Designing a minibinder against ribosomal protein S18-alanine N-acetyltransferase

The target sequence: MTTSRPSDRTNNGGDERVGPVIRPAERADLLAVVRIEDASFAQPWPYDAFERFLGEPGFLVATPADSDASVLGYIVSDSSVTYGRTLGHVKDIAVHPDRRGSGVGSALLRHSIAVLAARGAETIKLEVRRSNEGAKRLYRSFGFEPLRRVPGYYEDGEDAIIMLHKLE

The starting binder: MEVDIEKVEEKAEKIFLEMLDELRDLRLDDILNEAGSFDIYVFLQEEGKSVDVAYRITKKENGEYEVDHKIKIDEIPPH

Predicted starting complex, target first:
């Protein structure tokens, strides 16, 4: 009895590609990105903020495997170099409300980390609301650990937790 | 609103010195002798913007420490 299913990440024994496709964001995606942003945050970024990130390797969208036109979610990340060391920064991540809990956020984060690592990031930082236990759990599962609390970081006065992921 | 650099430097320095004080129990000299320099990031918010202050500590050949810093400001506040 030497049966091995050649497939993948899903429990169903038949299908090869079930997860979302992750690709660089394009201008045509921005309306959908803004709609998800507006549905996701009390203080959403405006359209022109996303426009400024077009062309960043870490600005990625998730689409269904069978449709390039639907945006399931997005991540905005970039990096900076100081003293010859590269620090990655995950700045925004959101998933379409109807697709939350389906692995889209994990796929976006995984690909963003890979992009930042390929471009030389030694460490990646992010901010998360102190109250956002779900996001903190997700980030810990990728190796992010809390570094410090920043009081009153968000516009409504909520504290941020800064989390770091050391690569390598 | 423009970020006030002097205010950032004052806030960041307080945090930096606290972190540095904690490192003295972790044998800062040993770390610097091995690596030649050590970087500390201080992350804060000012005027609605994310501000990173990177400090570099270098041990000079005469045994004295040299501390330098650089400031990076993100114009669009992260989520």
């Amino acid at each position: 009895m030497t049966t091995s299913r050649p497939s993948d990440r899903t429990n169903n024994g038949g299908d090869e590609r079930v997860g979302p496709v992750i690709r660089p964001a394009e201008r045509a995606d921005l309306l959908a990105v803004v709609r998800i942003e507006d549905a996701s945050f009390a203080q959403p970024w405006p359209y022109d903020a996303f426009e400024r990130f077009l062309g960043e390797p870490g600005f990625l969208v998730a689409t269904p495997a069978d449709s390039d036109a639907s945006v399931l979610g997005y991540i905005v990340s970039d990096s900076s170099v100081t003293y010859g060391r590269t620090l990655g920064h995950v700045k925004d991540i959101a998933v379409h409300p109807d697709r939350r809990g389906s692995g889209v956020g994990s796929a976006l984060l995984r690909h963003s980390i890979a992009v930042l690592a390929a471009r030389g990031a030694e460490t990646i930082k992010l901010e998360v609301r102190r109250s956002n236990e779900g996001a903190k759990r997700l980030y810990r599962s990728f190796g992010f650990e809390p570094l410090r609390r920043v009081p009153g970081y968000y516009e409504d006065g909520e504290d941020a937790i800064i989390m770091l992921h050391k690569l390598e | 609103m423009e970020v006030d650099i002097e205010k950032v430097e004052e806030k960041a320095e307080k945090i930096f010195l606290e972190m540095l004080d904690e490192l003295r129990d972790l044998r800062l000299d040993d770390i610097l002798n091995e690596a030649g320099s050590f970087d500390i990031y201080v992350f804060l918010q000012e005027e609605g913007k994310s501000v990173d202050v990177a400090y570099r500590i270098t041990k000079k050949e005469n045994g004295e420490y040299e501390v330098d810093h650089k400031i990076k400001i993100d114009e669009i506040p992260p989520h």

The binder lays three strands across target residues T82, Y83, R85, L87 and K125, while its C-terminal tail reaches target E37, F41, W45, K91 and D92. Every structure and outcome here is a computer prediction, with nothing measured. Each variant is built on the current lead, at first the starting binder, and compared with it. Replacements always refer to the binder.

1. What does A54W do in the second strand, where the alanine rests against target T82 and Y83? It is predicted to be strongly deleterious. The tryptophan touches target T82 and L87 instead, and binder Y41 loses its own contact with L87. The large ring probably crowds its neighbors.

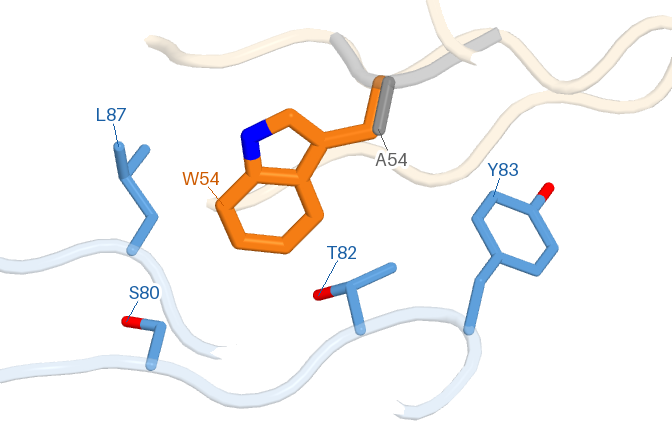
A54W near target T82, Y83 and L87, with the old side chain gray, the new one orange and target residues blue. Dashes in these pictures mark polar contacts in a single prediction; the text follows the consensus of the predictions, so the two can differ.

2. How does F43V/K70A fare? F43, in the first strand, lies against target L87, K125, L147, I162 and L164, and K70, in the third, against target T82 and Y83. The pair is predicted to be neutral and is not kept. The valine reaches only target Y153 and I162, and the alanine scarcely meets the target. New contacts elsewhere, including a salt bridge from binder E18 to target R148, may compensate.

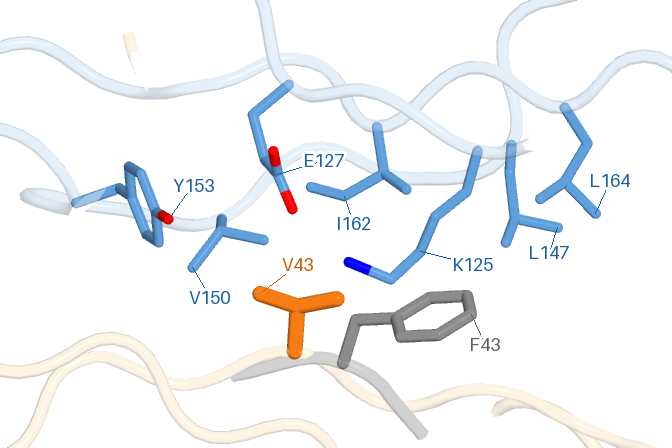
F43V with target L147, Y153, I162 and L164.

3. What about F43L/K70E, at the same two positions? Predicted affinity falls sharply. The model cannot place this binder with confidence, so there are no contacts to interpret, and neither replacement can be singled out.

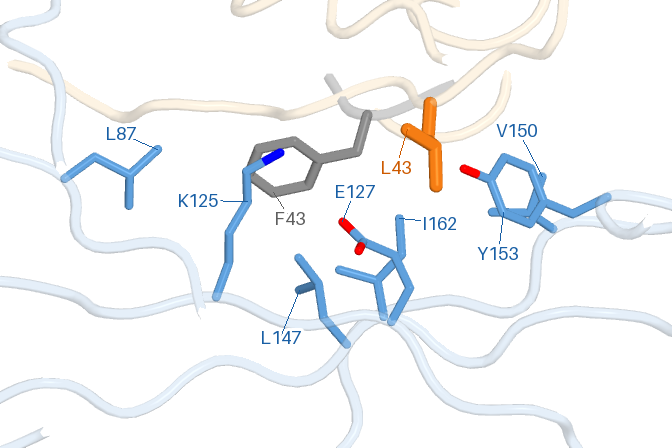
F43L with target L87, K125, L147 and I162.

4. What happens with H79N at the tip of the tail? The histidine hydrogen-bonds to target E37, touches F41, W45 and D92, and makes backbone bonds with K91 and Y154. This variant ranks better and becomes the current lead. The asparagine gives up those backbone bonds but hydrogen-bonds to both E37 and D92, still lying against F41 and W45. Binder P78 shifts onto target Y153 and Y154, and binder S50 bonds to Y153. A compact amide that can donate hydrogen bonds to two acids plausibly suits this pocket.

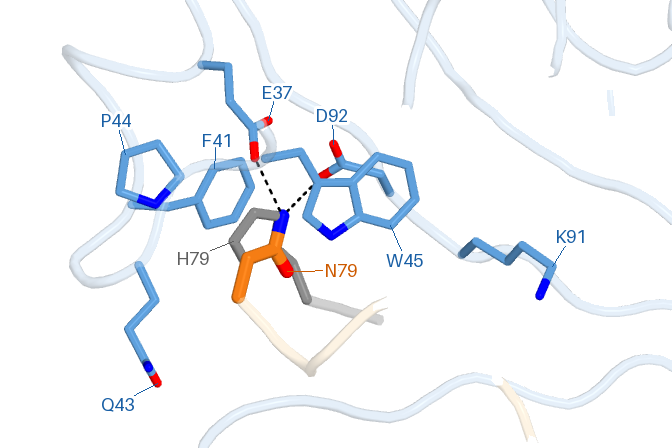
H79N among target E37, F41, W45 and D92.

5. How does A54T/P77G compare? In the current lead, A54 touches target Y83, and the backbone of P77 in the tail bonds to target W45. The pair is predicted to be tolerated, with no real gain, and is set aside. The threonine touches both T82 and Y83, and the glycine keeps the W45 bond, which needs no side chain. Position 54 seems to have room for a modest increase in size.

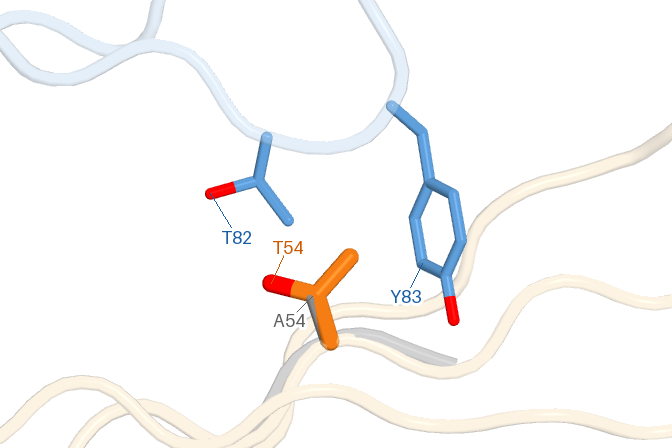
A54T beside target T82 and Y83.

6. What follows from H69Y, at a third-strand residue whose backbone bonds to target Y83? It is expected to reduce affinity greatly. That bond survives, but farther away binder Q45 loses its bond to target G152, and binder S50 and P78 lose contacts with target Y153. The tyrosine may shift how the sheet sits, though its own contacts do not explain the loss.

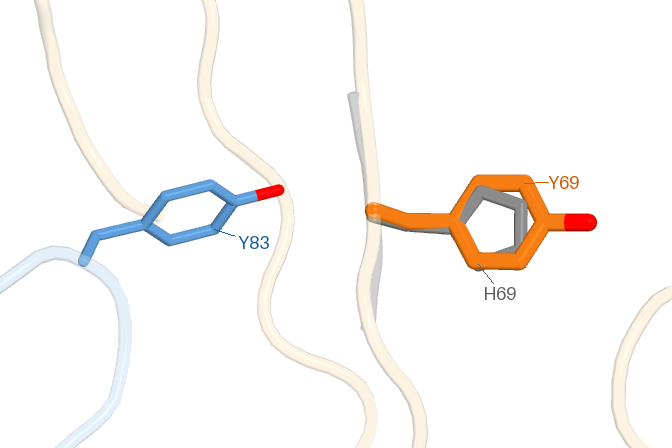
H69Y beside target Y83.

7. What is the effect of D52N, where the second-strand aspartate forms a salt bridge with target K125? The variant ranks far worse. The asparagine still hydrogen-bonds to K125, and binder Q45 and S50 lose their bonds to target G152 and Y153. Since the two side chains are nearly the same size, the negative charge is probably what matters.

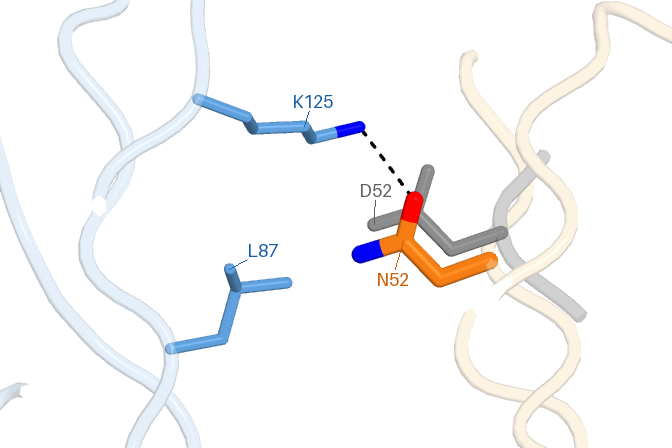
D52N with target L87 and K125.

8. How does F43Y behave on the largely nonpolar patch that the phenylalanine covers, including target L87, L147, I162 and L164? Predicted affinity falls. The tyrosine touches only target K125 and I162, and binder I15 and Y41 lose their contacts with target R148 and L87. The added hydroxyl may be hard to accommodate among these hydrocarbon side chains.

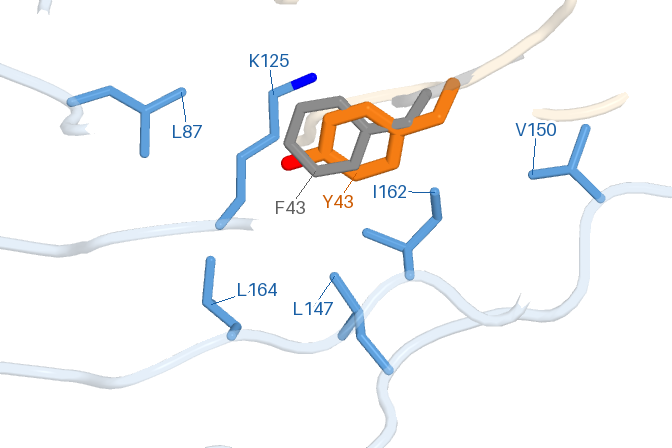
F43Y with target L87, K125, L147, I162 and L164.

9. What comes of D39V/A54T? D39, in the first strand, forms a salt bridge with target R85, and A54 touches target Y83. The combination is predicted to be beneficial and becomes the current lead. The valine lies against Y83 and R85, and the threonine against T82 and Y83. Binder R56 no longer sits near the like charge of R85, though it also loses a bond to Y83. Both new residues are beta-branched, which suits strands, and their packing may outweigh the lost salt bridge. Neither is tested alone, so the credit belongs to the pair.

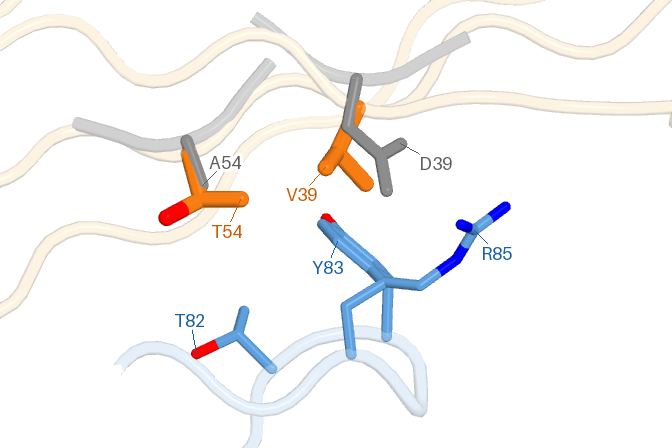
D39V/A54T with target T82, Y83 and R85.

10. What does I76S do in the tail, where the isoleucine nestles against target W45, A49 and F53? It is predicted to be damaging. The serine keeps W45 and gains a hydrogen bond to target K91, but loses A49 and F53. One polar bond apparently cannot make up for the nonpolar contact.

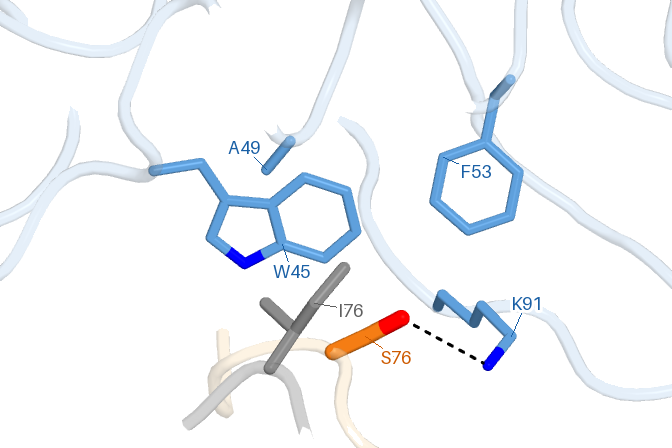
I76S with target W45, A49, F53 and K91.

11. And R24K/I76V, which changes the same isoleucine along with a helix residue that has no lasting target contact? Predicted affinity holds steady, and the current lead stays. The lysine also stays clear of the target, while the valine loses target A49 but keeps W45 and F53. A smaller hydrophobic side chain seems sufficient here.

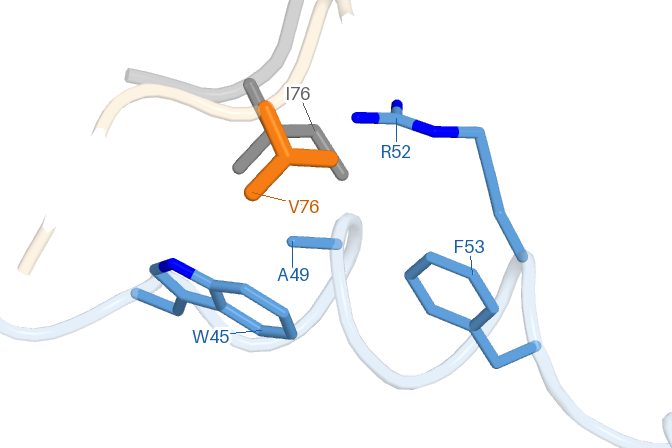
I76V with target W45, A49 and F53.

12. How does S50T/D74E perform? S50, in the second strand, bonds to and rests against target Y153, and D74, in the third, forms a salt bridge with target K91. The variant ranks about level and is not adopted. All these contacts persist, probably because the replacements preserve the hydroxyl and the negative charge.

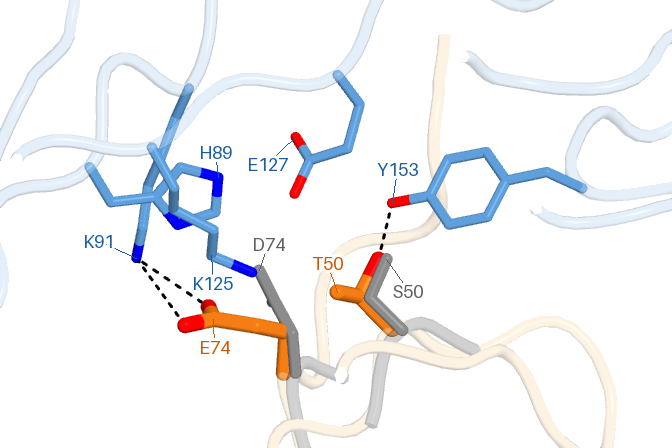
S50T/D74E with target K91 and Y153.

13. What happens with E47P, in the loop between the first two strands, where the glutamate makes no lasting target contact? It is predicted to be severely damaging. The proline makes none either, yet binder Q45, S50 and P78 lose contacts with target G152, Y153 and Y154, respectively. Proline restricts the backbone and may distort the turn that positions Q45 and S50.

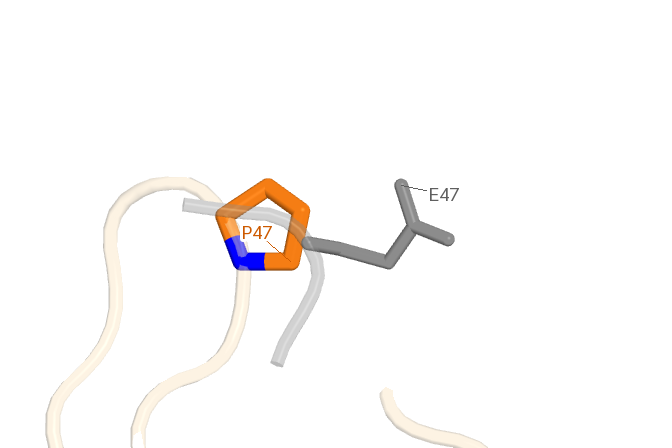
E47P, with no target residue close enough to be drawn.

14. How does E46V/I76S fare? E46 ends the first strand without steady target contact, and I76 touches target W45, A49 and F53. The pair is expected to reduce affinity. The valine finds no partner, and the serine trades all three contacts for a bond to target K91. I76S alone also ranks worse, so it could account for the result.

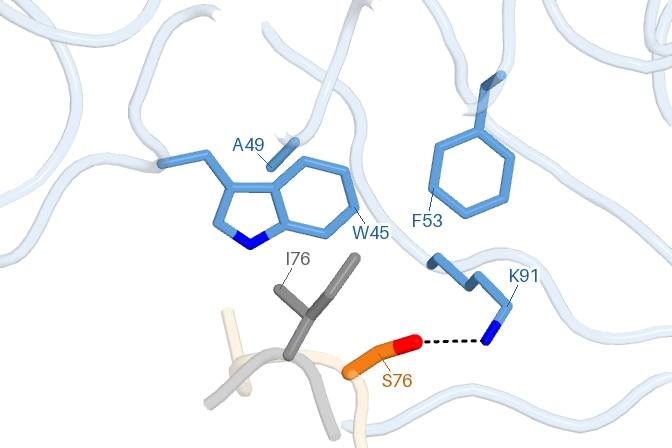
I76S, from E46V/I76S, with target W45, A49, F53 and K91.

15. What does S50T do by itself, at the serine that bonds to and touches target Y153? It is predicted to be neutral and is not carried forward. The threonine packs less against Y153 but keeps the hydrogen bond, suggesting that either hydroxyl side chain can serve.

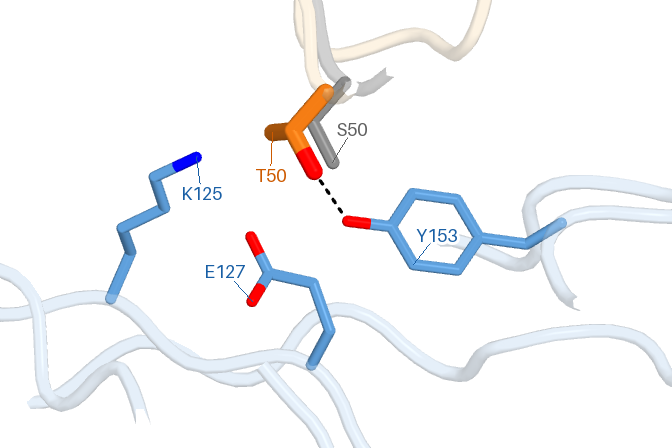
S50T with target K125, E127 and Y153.

16. What results from E47P/I76S, changing both the loop glutamate that lies clear of the target and the isoleucine on target W45, A49 and F53? Predicted affinity drops steeply. The serine touches W45 and bonds to target K91, while binder Q45 and S50 again lose contacts with target G152 and Y153. Both replacements rank worse alone, and the size of this loss resembles that of E47P.

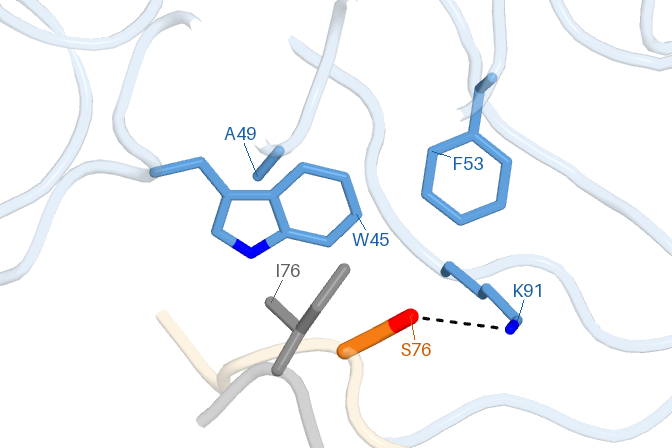
I76S, from E47P/I76S, with target W45, A49, F53 and K91.

The best design overall is variant 9, carrying D39V/A54T/H79N. It ranks far better than the starting binder, and its interface is predicted with confidence.

Its sequence: MEVDIEKVEEKAEKIFLEMLDELRDLRLDDILNEAGSFVIYVFLQEEGKSVDVTYRITKKENGEYEVDHKIKIDEIPPN

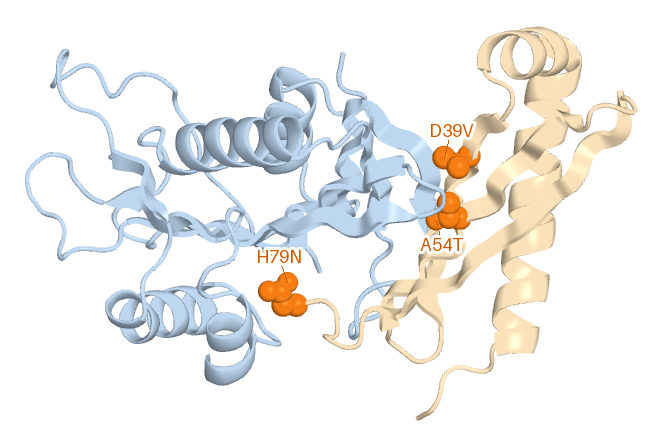
The final complex, with the target pale blue, the binder pale orange and the side chains that differ from the start as orange spheres.

What does this target want from a binder? Along the strands, the predictions favor an acid at binder position 52 facing target K125, and phenylalanine at 43 on the patch around target L147, I162 and L164, although valine is tolerated together with K70A. They favor valine at 39 paired with threonine at 54, around target T82, Y83 and R85. Serine or threonine serves at 50 against target Y153, and either acid at 74 against target K91.

In the tail, they favor isoleucine or valine at 76 against target W45 and F53, and asparagine at 79 bonding to target E37 and D92. They argue against tryptophan at 54, tyrosine at 43 or 69, asparagine at 52, serine at 76, the F43L/K70E combination, and proline at 47, even though that position makes no steady contact with the target.